# Mutating a nanobody against a TonB-dependent receptor

The nanobody covered one face of a helix and a neighbouring strand on its target, a TonB-dependent receptor from Alphaproteobacteria (possibly a single domain of it). The helix presented a histidine among glutamines and hydrophobic side chains, while the strand offered backbone groups for hydrogen bonding, with an aspartate just before it. All structures and binding effects here were computed rather than measured.

Target sequence: MRASSTDPLSQFTVDVVFFSGTEQFATETYQVSATTWYMAEQQALHMSVGSAYDNSRIPDLSRTANVRAA

Starting nanobody: EVQLVESGGGLVQAGGSLRLSCAASGFTVSSYTMGWYRQAPGKQRVVVASIFTNGNTFYPDSVKGRFTISRDNAKNTVYLQMNSLKPEDTAVYYCAKIDTRRGFRVTHWGQGTQVTVSS

Folding the sequences together gives this model.
Amino acid sequence: MRASSTDPLSQFTVDVVFFSGTEQFATETYQVSATTWYMAEQQALHMSVGSAYDNSRIPDLSRTANVRAA
Amino acid sequence: EVQLVESGGGLVQAGGSLRLSCAASGFTVSSYTMGWYRQAPGKQRVVVASIFTNGNTFYPDSVKGRFTISRDNAKNTVYLQMNSLKPEDTAVYYCAKIDTRRGFRVTHWGQGTQVTVSS
Repeated sequence: MRASSTDPLSQFTVDVVFFSGTEQFATETYQVSATTWYMAEQQALHMSVGSAYDNSRIPDLSRTANVRAA
Repeated sequence: EVQLVESGGGLVQAGGSLRLSCAASGFTVSSYTMGWYRQAPGKQRVVVASIFTNGNTFYPDSVKGRFTISRDNAKNTVYLQMNSLKPEDTAVYYCAKIDTRRGFRVTHWGQGTQVTVSS
């Protein structure tokens, strides 16, 4: 979801949790500037594509993002 | 078989424009989040645009206002319109199919298309 271009930016701490199938194996934390918590999660998910944990040898690789409570 | 084929890259002068295409087969582009990523030599692959199933888009600040992602469902093709290009936009650009139904998963990458922006 994209907020209005005039909305103020907030700082979010976002944990991206990596899975192989149903098994969690890593977490990376991102500091993200975004207009909403949802946009912060999306930005962190896309940033995590550059992570060392985004490895094609990991079976059934997936990830989720969670903004930490303020 | 899922395939993503990028095209439209090339050499362009700073300030110029290019339109990249990602022709998809084996799935319906409107059913998945689709993304454009780029990778400059020696750097990590980074997102430059994405389009969600509902049509909403995401852009990082570095390209916001200059790049536009769109899709043509009849042609099963995703586009990246790149305007006001700068030398720092030089990279290989990749199309990505992203499944969000069970977490966030990049399921497929295209082969990439080179974009070179000269000053």

Numbering is sequential along each chain, not by an antibody scheme, and residues belong to the nanobody unless labelled as the target's. At the start, framework residues Y37, Q44, V47 and W109 covered target H46, V49 and G50. CDR2 lay along the same helix, and CDR3 reached the strand. Each step mutated the best design so far, called the reference, and was compared with it.

Step 1. The T57Y/F58H/F104Q variant showed reduced predicted binding and was dropped. In the reference, T57 only grazed target M39, but F58 rested on target M39 and Q43, and F104 lay against target L45, H46, V49 and R63. The variant could not be placed reliably. Making two contacting side chains more polar was a plausible cause, though no single mutation could be blamed.

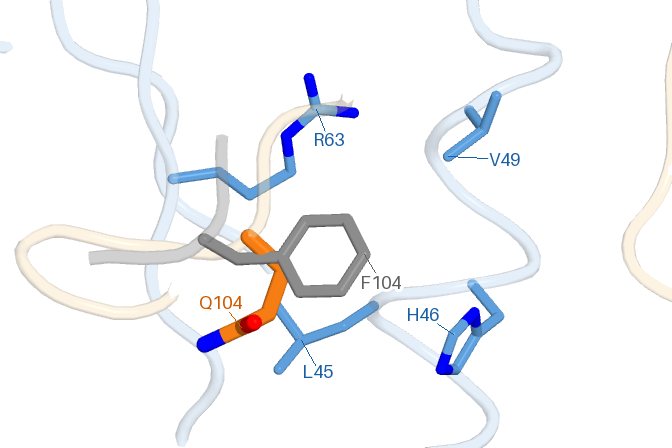
F104Q overlaid on the reference pose beside target L45, H46, V49 and R63, with the old side chain gray, the new one orange and target residues blue. These views use one predicted model apiece and draw its polar contacts as dashes; the text counts only contacts that most of the models share.

Step 2. Here D99S was examined, and predicted binding was enhanced, making this variant the reference. Neither aspartate nor serine at this CDR3 position touched the target steadily. Elsewhere, S50 began to pack against target H46, but direct contacts at the mutated site did not explain the gain.

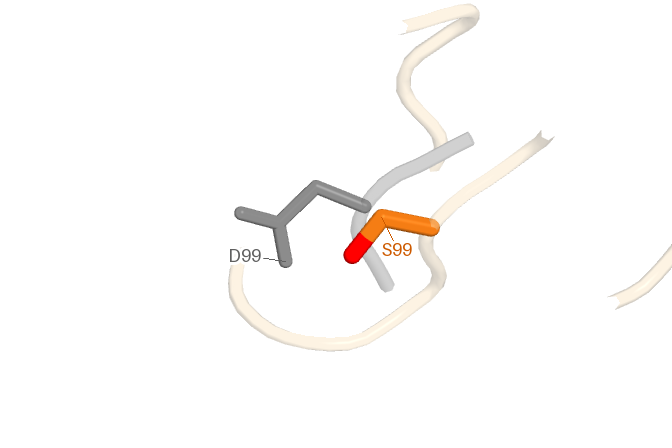
D99S, with no target residue near enough to be drawn.

Step 3. Following R102K/G103Y/F104W, the modelled complex was more stable, and all three CDR3 mutations were carried forward. Position 102 stayed marginal, while Y103 lay against target F19, S62 and T64, where glycine had made little contact. W104 kept the same packing partners and the backbone-to-backbone hydrogen bond with target R63, although a second bond to that residue disappeared. The larger aromatics may have buried more surface, but this step did not separate their contributions.

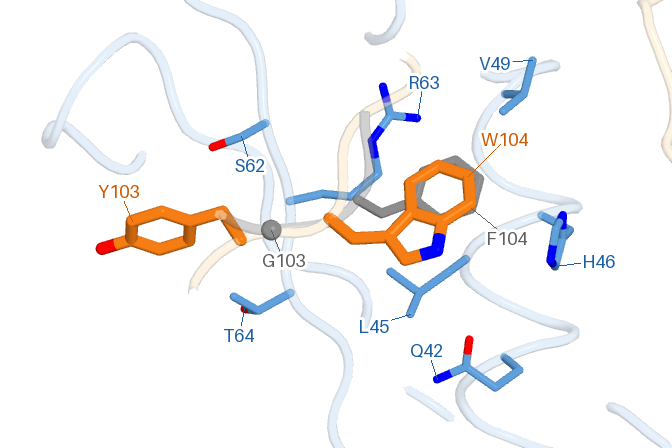
F104W and G103Y with target Q42, L45, H46, V49, S62, R63 and T64.

Step 4. In the computational screen, W104F was predicted to weaken binding greatly, so tryptophan stayed. W104 had spanned target L45, H46 and V49 on the helix and target R63 on the strand, and restoring phenylalanine left no dependable pose. The broader indole ring probably filled this site better.

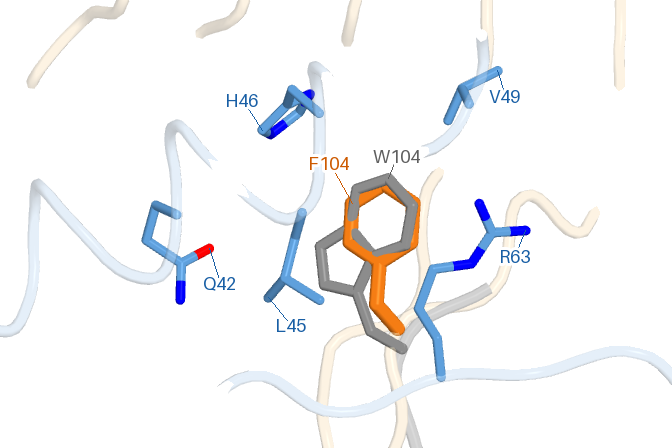
W104F with target Q42, L45, H46, V49 and R63.

Step 5. The F52V variant showed sharply reduced binding in the model and was discarded. F52, in CDR2, had lain across target M39 and Q42, and with valine the nanobody's placement became uncertain. A short, branched side chain presumably could not reach as much of the helix, despite being hydrophobic.

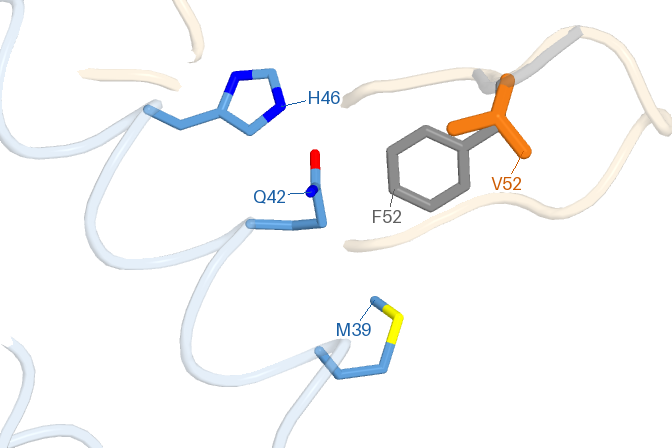
F52V overlaid on the reference pose, with target M39, Q42 and H46.

Step 6. When R105M was examined, predicted binding was greatly diminished, and the reference stood. This CDR3 arginine had formed a salt bridge with target D60, hydrogen-bonded to the backbone of target L61 and leaned on target S62. Methionine is also long but lacks the charge and side-chain hydrogen-bond donors, which may explain why no reliable complex emerged.

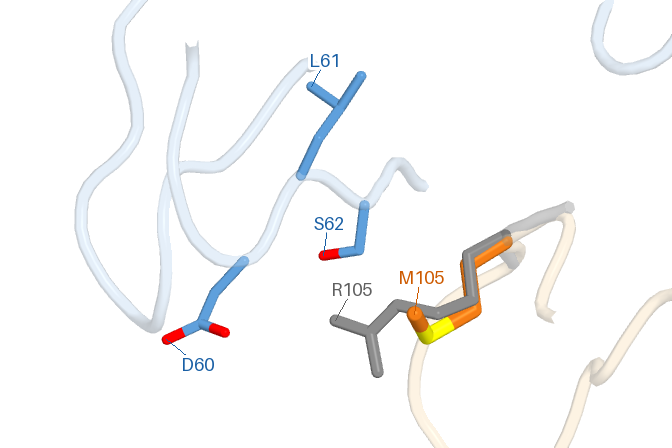
R105M with target D60, L61 and S62.

Step 7. Following S50L/F58S/I98L, the complex was predicted to be far less stable, and none of the mutations was kept. In CDR2, S50 had hydrogen-bonded to target H46 and F58 had covered target Q43, while I98 in CDR3 only brushed target H46. The variant had no well-defined pose. Loss of the hydroxyl or of the ring could have mattered, but the effects were confounded.

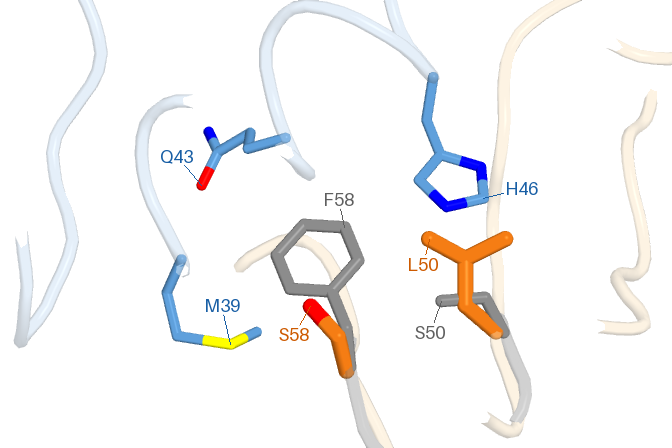
F58S and S50L overlaid on the reference pose, with target M39, Q43 and H46.

Step 8. F58H alone was predicted to weaken binding severely and was rejected. Phenylalanine had rested against target Q43, whereas the histidine variant could not be positioned with confidence. A flat ring was apparently not enough, and the size or hydrophobicity of phenylalanine seemed to matter.

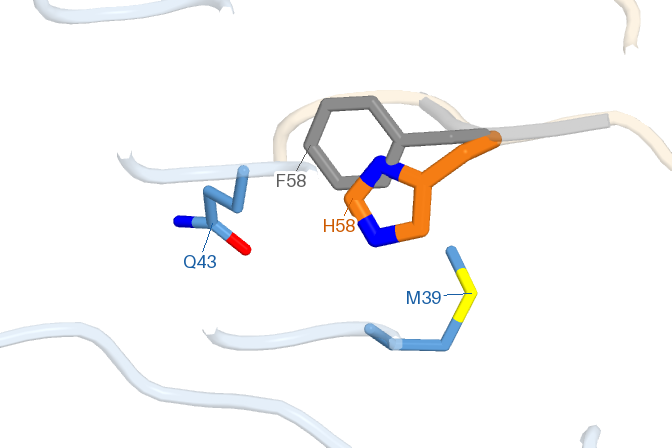
F58H overlaid on the reference pose, with target M39 and Q43.

Step 9. The S50V variant showed much lower predicted binding, so serine remained. S50 had both touched and hydrogen-bonded to target H46, and valine gave no trustworthy pose. Like leucine in step 7, it removed the hydroxyl and added bulk, suggesting that the space beside this histidine suited a small polar residue.

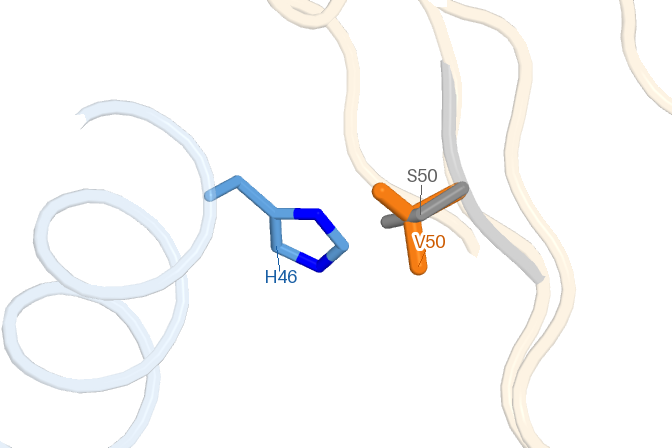
S50V overlaid on the reference pose, with target H46.

Step 10. Here T33S was examined; it enhanced computed binding and entered the reference. Threonine at this CDR1 position had hardly reached target H46, but serine hydrogen-bonded to it. New packing also appeared between V47 and target M47, F52 and target H46, and N56 and target M39. Removing the methyl group may have freed the hydroxyl to turn toward the histidine and let the helix settle closer.

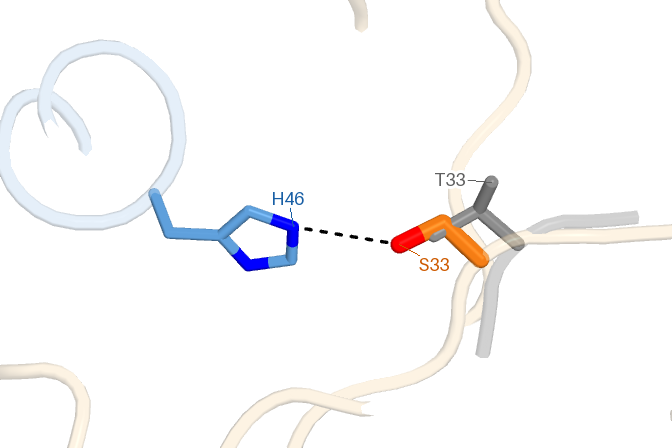
T33S with target H46.

Step 11. Following M34N/Y103G, the modelled complex was more stable, and this variant became the reference. Position 34, in CDR1, only skimmed target H46 before and after. The return to glycine gave up the tyrosine's packing against target F19, S62 and T64, and I98 lost its packing against target H46. Meanwhile F52 gained contact with target Q43, and N54 with target Y38. The nanobody may have shifted to fit the helix better, though either mutation could have been responsible.

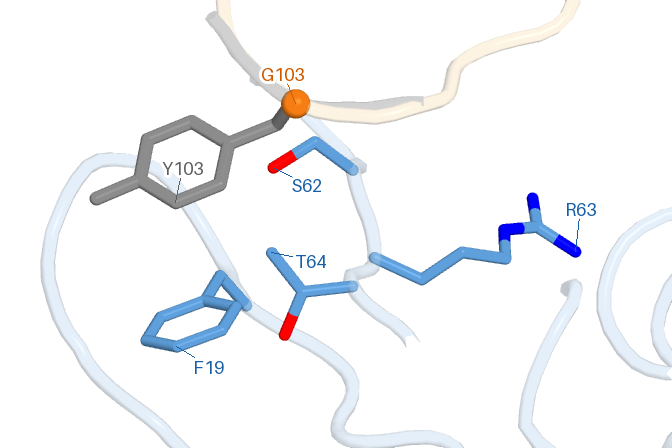
Y103G with target F19, S62, R63 and T64.

Step 12. In the screen, N54I/W104L was predicted to weaken binding greatly and was set aside. N54, in CDR2, had touched target Y38, and W104 had bridged helix and strand. No credible pose remained. A poor fit for the smaller leucine would agree with step 4, but N54I may also have contributed.

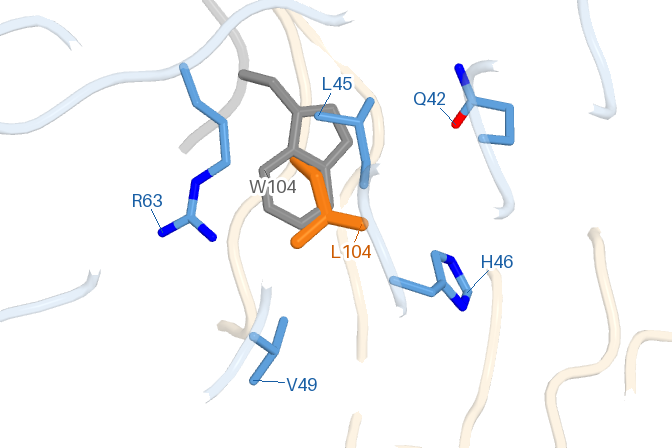
W104L with target Q42, L45, H46, V49 and R63.

Step 13. The S33T/K102R variant showed far weaker predicted binding, leaving the reference unchanged. R102 gained a salt bridge with target D60, where lysine had merely grazed target S62. However, T33 lacked serine's hydrogen bond to target H46, V47 lost its packing against target M47, and F52 lost its packing against target Q43 and H46. This largely mirrored step 10, suggesting that an added salt bridge could not offset a poorer fit on the helix.

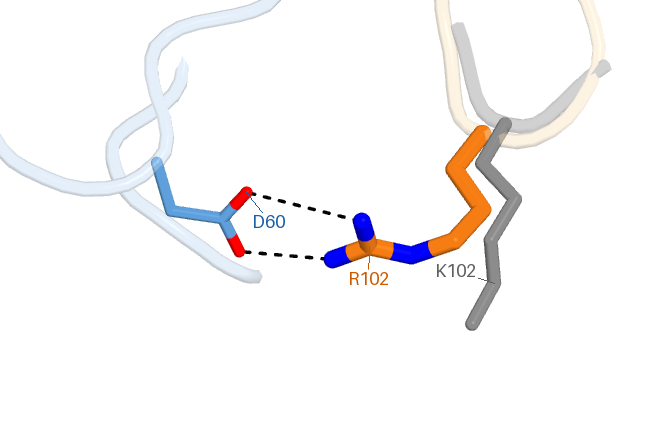
K102R with target D60.

Step 14. When F52Y/T57W was examined, computed binding was greatly diminished, and the pair was dropped. Y52 still met target M39, Q42 and H46 but no longer target Q43, and W57, for all its size, scarcely touched target M39. Also lost were the S33 hydrogen bond to target H46 and the contacts of N54 with target Y38 and F58 with target M47. Either the added hydroxyl or the bulky indole may have displaced CDR2.

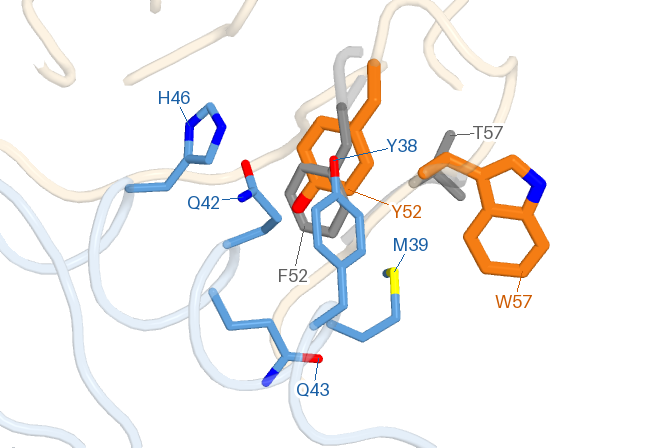
F52Y and T57W with target Y38, M39, Q42, Q43 and H46.

Step 15. Following S33Q/F52N, the predicted complex was much less stable, and the reference was retained. S33 had bonded to target H46, and F52 had covered target M39, Q42, Q43 and H46. The variant found no convincing placement. Glutamine may have been too long for its site, asparagine too small and polar to replace the ring, or both.

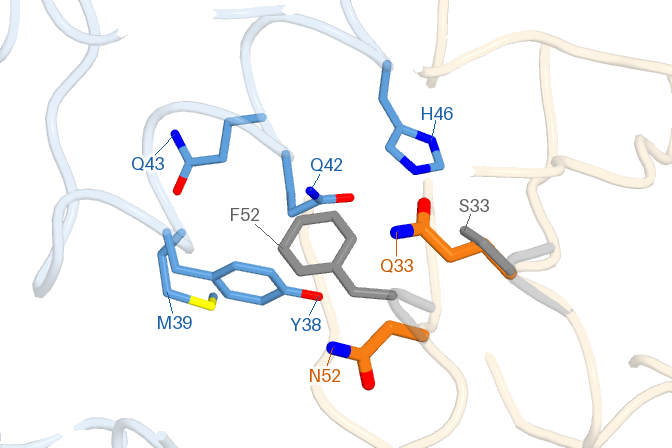
F52N and S33Q overlaid on the reference pose, with target Y38, M39, Q42, Q43 and H46.

Step 16. F52S/R105N was predicted to weaken binding severely and was not kept. It removed both the ring lying on the helix and the charge paired with target D60, and its pose was uncertain. Steps 5 and 6 suggested that either loss could have been enough.

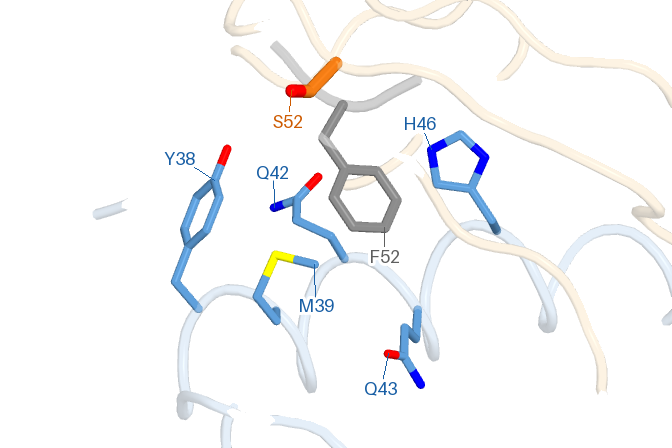
F52S overlaid on the reference pose, with target Y38, M39, Q42, Q43 and H46.

Step 17. The W104F variant, made from the current reference, showed reduced predicted binding and was rejected. Phenylalanine kept the contacts with target L45, H46, V49 and R63, including the backbone hydrogen bond, and V106 gained contact with target V49. The partners alone did not explain the loss, though the smaller ring may have covered them less fully. The penalty was milder than in step 4, so it appeared to depend on the surrounding sequence.

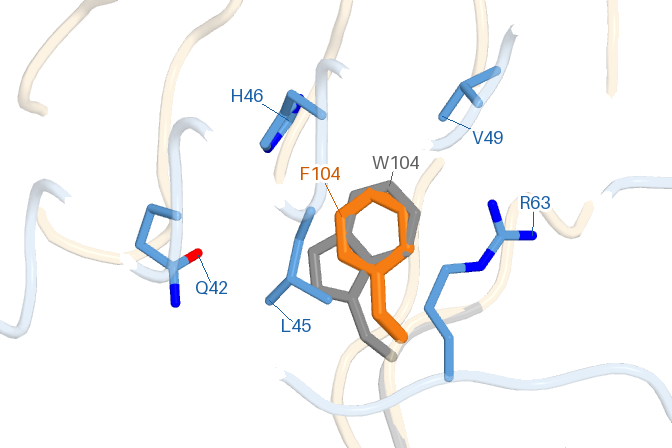
W104F with target Q42, L45, H46, V49 and R63.

The best design was the one from step 11, carrying T33S/M34N/D99S/R102K/F104W. It was predicted to bind far better than the starting nanobody, with a confidently modelled interface.

Final nanobody: EVQLVESGGGLVQAGGSLRLSCAASGFTVSSYSNGWYRQAPGKQRVVVASIFTNGNTFYPDSVKGRFTISRDNAKNTVYLQMNSLKPEDTAVYYCAKISTRKGWRVTHWGQGTQVTVSS

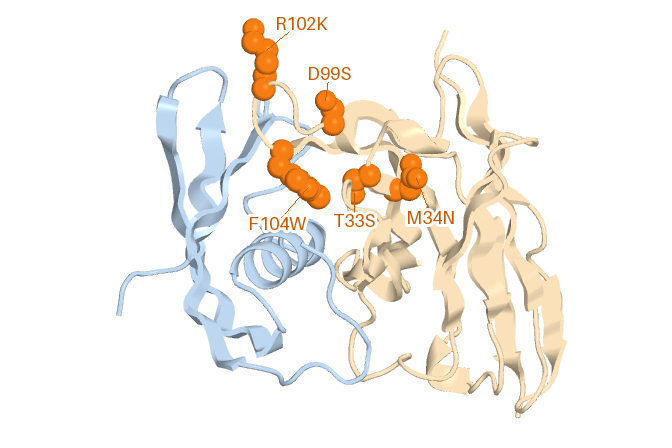
The whole final complex, with the target pale blue, the nanobody pale orange and side chains that differ from the start as orange spheres.

Overall, the predictions favored a binder that surrounded target H46 with hydroxyl groups, supplied by small serines at positions 33 and 50 and by Y37, which was never varied. They favored phenylalanines at 52 and 58 along the helix, tryptophan at 104 between helix and strand, and arginine at 105 facing target D60. Serine was preferred to aspartate at 99 without any steady contact, and a large side chain at 103 was dispensable. The changes to avoid, on this computed evidence, were extra bulk at 33 or 50, smaller or more polar replacements for the aromatics at 52, 58 and 104, and loss of the positive charge at 105.